Target, an aspartyl protease from Oscillatoriophycideae: MIQGEFNNRGELFFEVGLISADGEIVPVMAMLDTGFTGWLAIDNQDADSLGWRNYNYTRDMQTARGEAQFNLYEGKVVIEEEEFTVEVLGGNELVNIILGVLWLRTKRLVVDFPMGVLTLG

Starting design, a minibinder of 89 residues: EKVLLSAENGKHFLIVGKEKYRIHIKEKRPALLFFKYDGEQVALYVEPVEINGKKYRDIYFRPPNEKKRKFVLRIPAGKLKETHELKIN

Co-folded model of the target and the binder:
Amino acid sequence: MIQGEFNNRGELFFEVGLISADGEIVPVMAMLDTGFTGWLAIDNQDADSLGWRNYNYTRDMQTARGEAQFNLYEGKVVIEEEEFTVEVLGGNELVNIILGVLWLRTKRLVVDFPMGVLTLG
Amino acid sequence: EKVLLSAENGKHFLIVGKEKYRIHIKEKRPALLFFKYDGEQVALYVEPVEINGKKYRDIYFRPPNEKKRKFVLRIPAGKLKETHELKIN
């Protein structure tokens, strides 16, 4: 179980590790977005810098602003000392690194604004 | 607050005020680091570059809410052992 942070807009942030192709763990604050029906979304420049395998394939996804095109990568994420190899969507207009709803298949999300509680695990 | 790229015993660090972040500067691939600056998460990139047989590292940063990386500084590879101030405003 990890503790998260609310920002001033009420968005949900958790610290996770991104594992580069060289095995370096890169810590990052990532936003949990249950409206994203995947594992991880990240800027293409960051995925490329991490050396993650680019499948040279794109996927169109519906967003609140319409259809957007994403590149597919294979990436590695660390949560609570456990490694996960996941499909990663790379975009050019992403403000945040995004954790999607698929994490919630095995991890409990607790969001309690009045009590100031935010956990994942 | 000042942002410094420093070297200690062959290891490199980004120093931001009172915070110190380890960065693994690479010969063949970019290094990526996320750090806090003025309460915001910022990405720093250290990219290897070779020009006319001479090796450099190009430093970029990408602020939150911006699509493009901003160039900061080119450092000759032999000068990476020195401390460099990074202007990231």

The site on the target combines nonpolar residues, including V26 and V28 on a strand, L50 on a helix and I97 on a loop, with many acidic ones. The target's helix also presents Q45, D46, D48 and S49, while E24 lies on a strand and D22 and E93 lie in loops. Every structure and outcome here reflects a computed view of the interface, and none is a laboratory measurement.

## Candidate 1: position 30

What does P30->K do in a binder loop? It is predicted to strengthen binding. The proline rests against target S49, and the lysine keeps that contact while adding a salt bridge to target D48. Pairing a positive charge with this acidic helix probably explains the gain. The candidate becomes the running best.

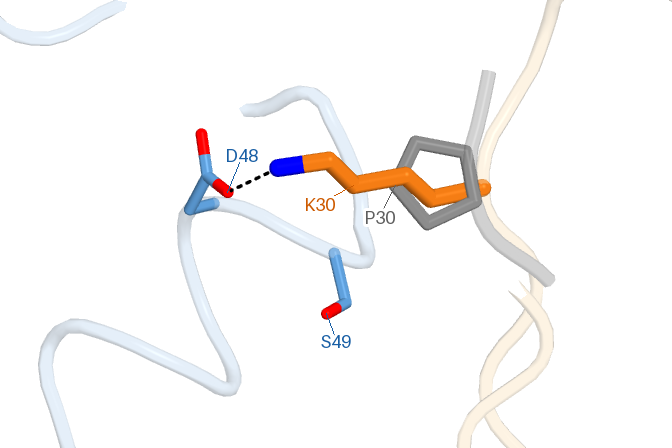
P30->K beside target D48 and S49, with the old side chain in gray, the new one in orange and target residues in blue. The close-ups each come from a single predicted structure, whose polar contacts are dashed; some don't hold up in repeat predictions, and the text doesn't count them.

## Candidate 2: positions 24 and 73

How do H24->F in a loop and L73->Q on strand 7 fare together? The calculation favors them, and both are carried forward. Binder F24 lies against target E24 as the histidine does, but without its hydrogen bond. Neither residue at binder position 73 has a lasting target contact. The contacts do not explain the gain, and neither edit can take sole credit.

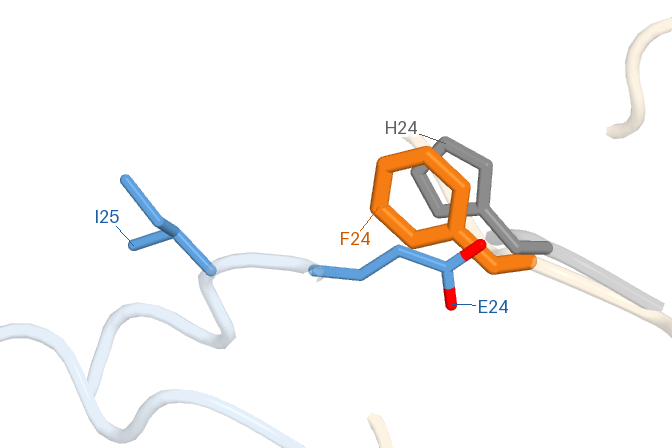
H24->F beside target E24 and I25.

## Candidate 3: positions 29 and 32

What follows from R29->A in a loop with L32->I on strand 4? Predicted binding is about the same, so the running best stays. Alanine gives up the salt bridge to target D22, although binder K26 now leans on that residue and may compensate. Isoleucine keeps leucine's contacts with target D46 and L50 and also reaches S49.

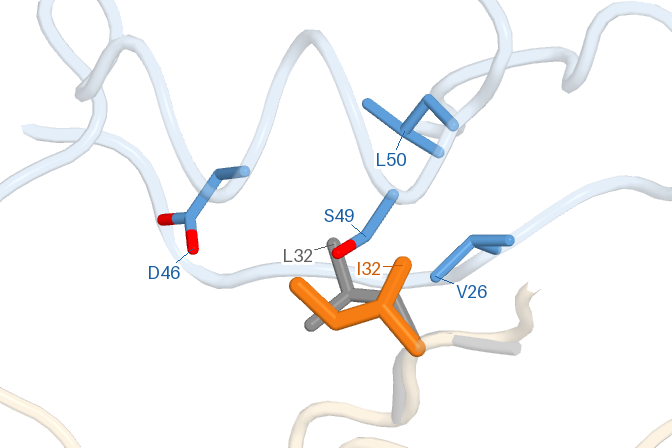
L32->I among target V26, D46, S49 and L50.

## Candidate 4: positions 32 and 45

What if L32->A is paired with Y45->F on strand 5? The pair is strongly disfavored by the calculation, which no longer places the binder reliably. In the running best, binder L32 fits against target D46 and L50, and binder Y45 touches target Q45 and hydrogen-bonds to D46. Losing leucine's bulk, tyrosine's hydroxyl or both could be responsible.

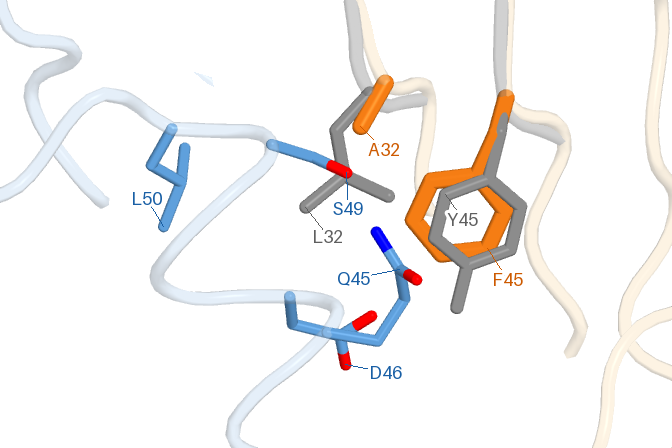
L32->A and Y45->F laid onto the earlier design's pose, with target Q45, D46, S49 and L50.

## Candidate 5: position 34

How does strand 4 respond to F34->I? The edit is predicted to weaken binding greatly, leaving the bound arrangement uncertain. Binder F34 covers the nonpolar patch of target V26, V28 and I97. Isoleucine is also hydrophobic, but its shorter, branched side chain probably cannot span the same surface.

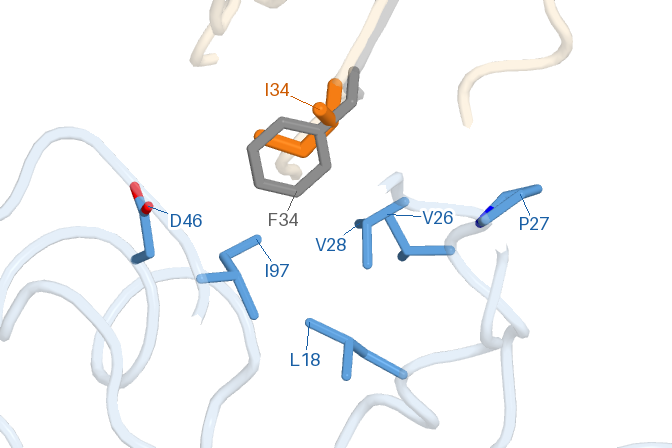
F34->I near target L18, V26, V28 and I97.

## Candidate 6: positions 29 and 67

What comes of the loop edits R29->I and K67->N? Predicted binding weakens sharply. Binder I29 still touches target D22 and binder N67 still touches target E93, but both salt bridges vanish, and binder Y45 slips off target Q45. A new backbone hydrogen bond between N67 and target Q45, and the removal of a like charge near target R65, apparently do not compensate. Lost charge pairing is a plausible cause, though neither edit is isolated.

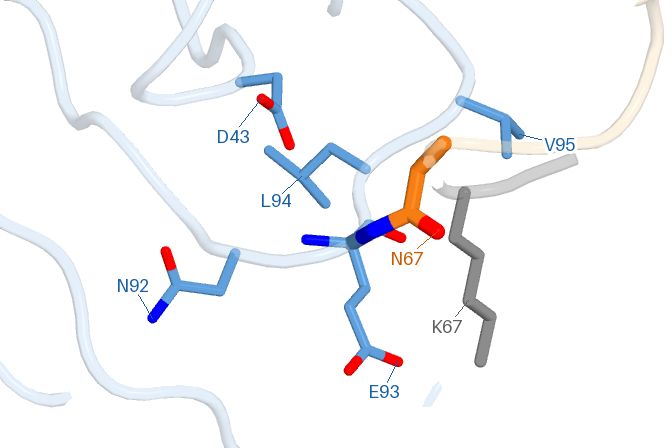
K67->N near target D43, E93, L94 and V95.

## Candidate 7: position 63

Does P63->G, in a loop, make a difference? It is favored by the calculation and joins the running best. Neither residue holds a target contact, but the salt bridge to target E93 passes from binder K67 to K68. Glycine permits backbone angles that proline forbids, so the loop may settle more comfortably against the target.

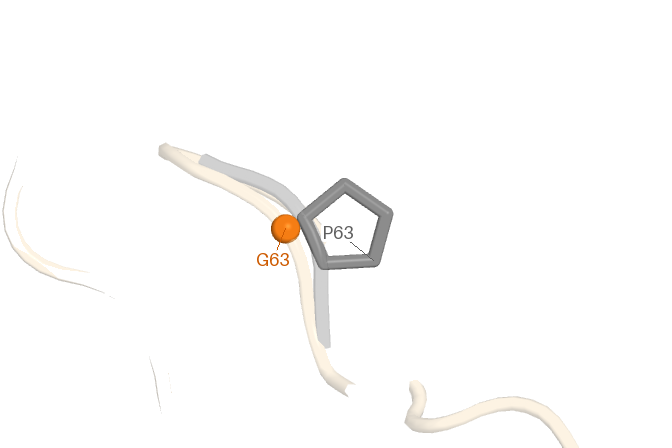
P63->G, with no target residue close enough to be drawn.

## Candidate 8: position 69

What happens with R69->L, also in a loop? Much weaker binding is predicted. Arginine lies along target Q45 and hydrogen-bonds to it, whereas leucine only grazes it. The binder shifts: its K30 loses the salt bridge to target D48, and its R29 and Y45 lose their packing against target D22 and Q45, respectively. R69 therefore seems to help hold the whole binder in position.

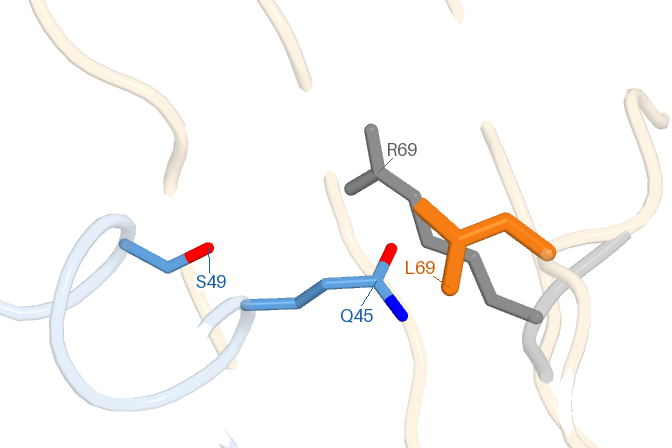
R69->L beside target Q45 and S49.

## Candidate 9: position 45

How does Y45->R fare on strand 5? The calculation strongly disfavors it. Tyrosine rests on target Q45 and S49 and hydrogen-bonds to D46. Arginine keeps the target Q45 contact, forms a salt bridge with D46 and hydrogen-bonds to S49, while binder K68 loses its salt bridge to target E93. The new contacts look reasonable and do not readily explain so large a drop, but the flat ring may offer a fit that a flexible side chain cannot.

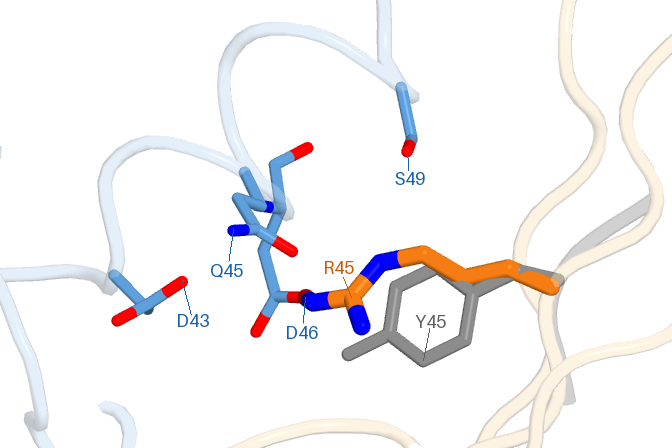
Y45->R among target D43, Q45, D46 and S49.

## Candidate 10: position 71

What is the effect of F71->L on strand 7? Predicted binding hardly moves, and the edit is not kept. Neither side chain stays in touch with the target, which probably explains why a smaller hydrophobic residue serves about as well.

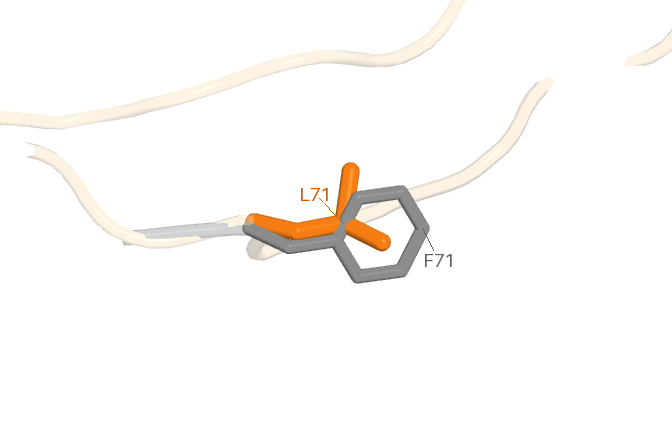
F71->L, with no target residue near enough to show.

## Candidate 11: position 37

What about Y37->L on strand 4? The calculation is indifferent, and the running best stands. Although it shares a strand with binder L32 and F34, this position makes no persistent target contact as either tyrosine or leucine.

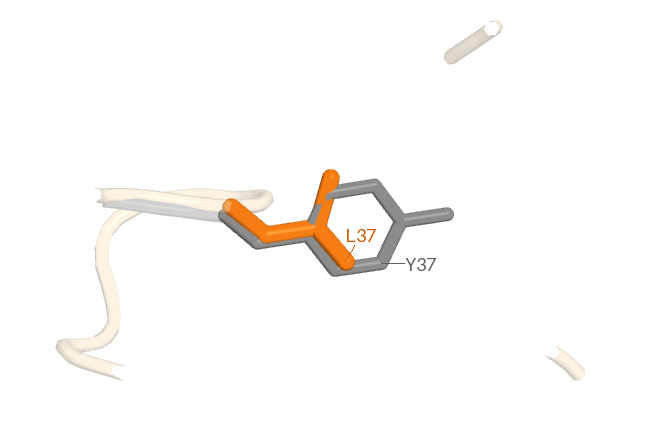
Y37->L, with no target residue within drawing range.

## Candidate 12: position 32

Where does L32->N lead? It is predicted to weaken binding severely, and no dependable bound structure emerges. In the running best, leucine nestles against target D46, S49 and L50. Asparagine is similar in size but polar, so this spot on the helix appears to need a nonpolar partner despite the nearby acid.

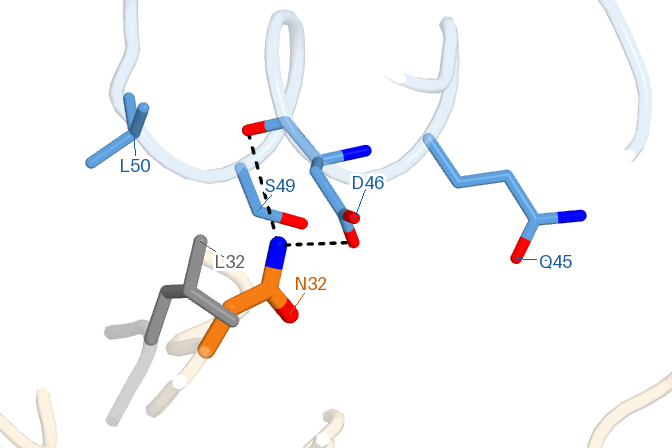
L32->N among target Q45, D46, S49 and L50.

## Candidate 13: position 78

Does the loop edit G78->E change anything? It leaves predicted binding essentially level and is not carried forward. Neither residue engages the target, so the added negative charge is probably too distant to be repelled by the acidic site.

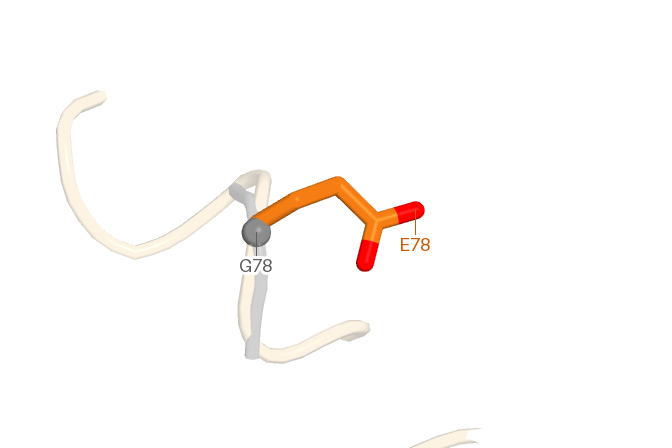
G78->E, with no target residue close enough to appear.

## Candidate 14: positions 24 and 78

What if F24->H accompanies G78->E? The calculation sees little difference, and the running best is retained. Histidine keeps the contact with target E24 and restores the hydrogen bond, while binder E78 stays out of the interface. Since G78->E alone is neutral, histidine and phenylalanine appear interchangeable here, which cautions against crediting F24 for the gain in candidate 2.

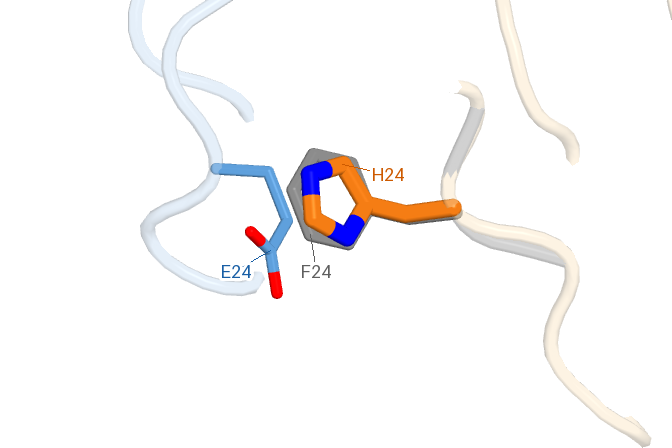
F24->H beside target E24.

## Candidate 15: position 62

How does R62->T on strand 6 turn out? It is heavily disfavored by the calculation, and the binder's placement becomes uncertain. Binder R62 forms a salt bridge with target D46, the acid that binder L32 and Y45 also meet. Threonine is short and uncharged, so it likely removes a central anchor.

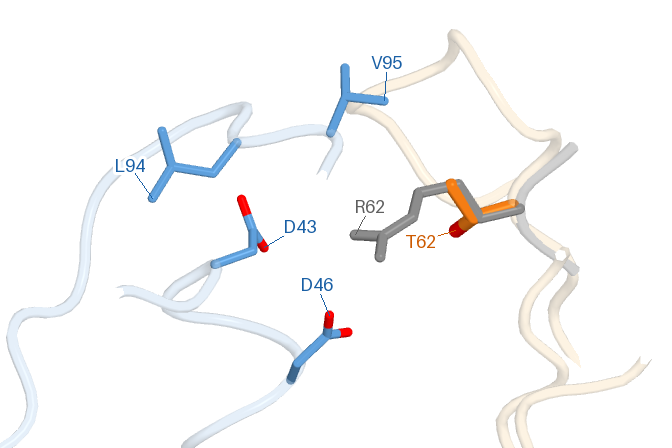
R62->T laid onto the earlier design's pose, with target D43, D46, L94 and V95.

## Candidate 16: position 29

What does R29->T do? Predicted binding holds steady, and the edit is set aside. Threonine still touches target D22, with a hydrogen bond replacing the salt bridge, and binder K26 gains contact with target E24. A positive charge at binder position 29 thus appears dispensable.

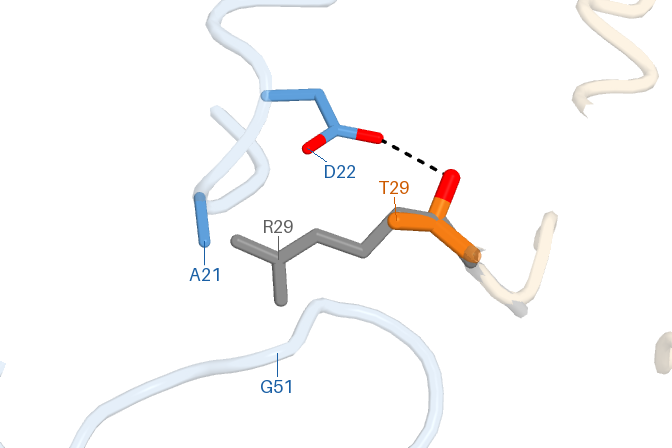
R29->T near target A21, D22 and G51.

## Candidate 17: position 24

How does F24->Y compare with the running best? The two come out about even in the calculation, so phenylalanine stays. Either ring lies against target E24, and the added hydroxyl finds no target partner. Binder Y45 gains packing against target D46, with no evident benefit.

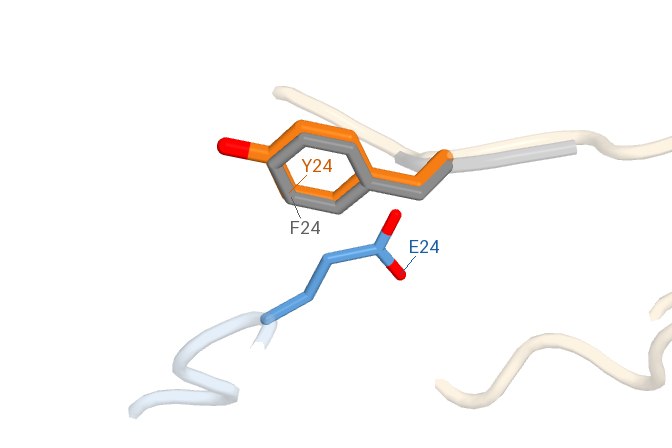
F24->Y beside target E24.

## Candidate 18: position 34

What results from F34->L? A large loss in binding is predicted. Where phenylalanine reaches target V26, V28 and I97, leucine meets only V28, and binder L32 also loses touch with target S49. As with isoleucine, hydrophobicity seems insufficient without the ring's breadth.

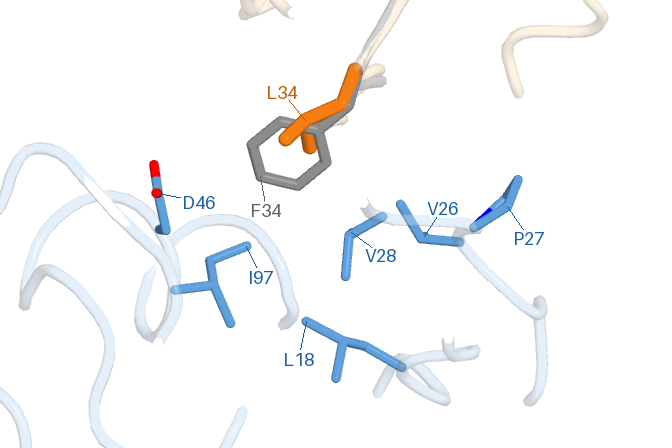
F34->L near target L18, V26, V28 and I97.

## Candidate 19: positions 29 and 34

What do R29->Q and F34->E do together? They are predicted to weaken binding drastically, with no trustworthy model of the complex. Glutamine cannot keep arginine's salt bridge to target D22, and glutamate would bring a negative charge to the nonpolar target V26, V28 and I97. Earlier candidates make F34->E the likelier cause, although this pair does not isolate it.

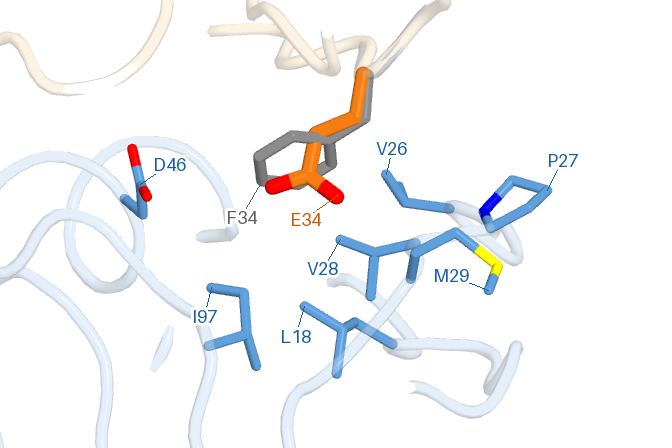
F34->E laid onto the earlier design's pose, with target V26, V28, D46 and I97.

## The resulting design

The overall best is candidate 7, which carries P30->K, H24->F, L73->Q and P63->G. The calculation favors it by a wide margin over the start, and its interface is predicted with confidence.

Its sequence: EKVLLSAENGKHFLIVGKEKYRIFIKEKRKALLFFKYDGEQVALYVEPVEINGKKYRDIYFRGPNEKKRKFVQRIPAGKLKETHELKIN

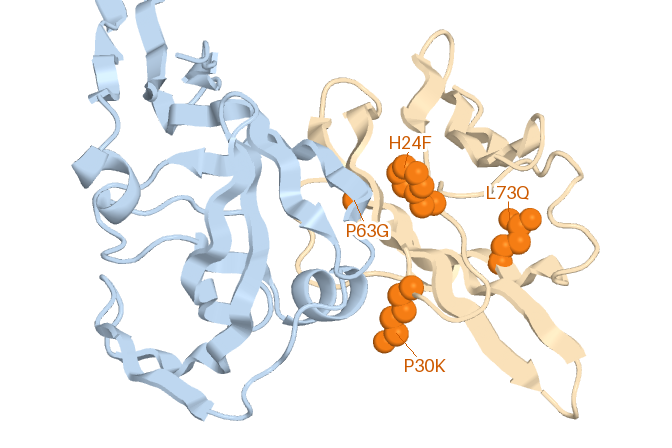
The whole final complex, with the target in pale blue, the binder in pale orange and side chains that differ from the start as orange spheres.

## What this target wants

The predictions favor a closely fitted nonpolar core. Binder position 34 does best with a broad aromatic ring over target V26, V28 and I97, and binder position 32 with leucine, or apparently isoleucine, against target D46, S49 and L50.

Around that core, they favor specific polar partners for the target's helix: binder Y45 and R62 for target D46, binder R69 for target Q45, and binder K30 for target D48. They also favor glycine at binder position 63, with a nearby lysine paired to target E93. Binder K26 pairs with target D22 and E24, and binder Q41 hydrogen-bonds to the backbone of target M29, but neither is tested by an edit. Binder positions 24 and 29 allow some variety, and the edits tried at 37, 71 and 78 matter little.

The predictions argue against smaller or polar residues in the core, replacing binder R62 or R69 with short uncharged side chains, and removing the charges at binder positions 29 and 67 together. Even on this acidic target, added positive charge is favored only in certain places: lysine is predicted to help at binder position 30, while arginine in place of Y45 is predicted to cost a great deal.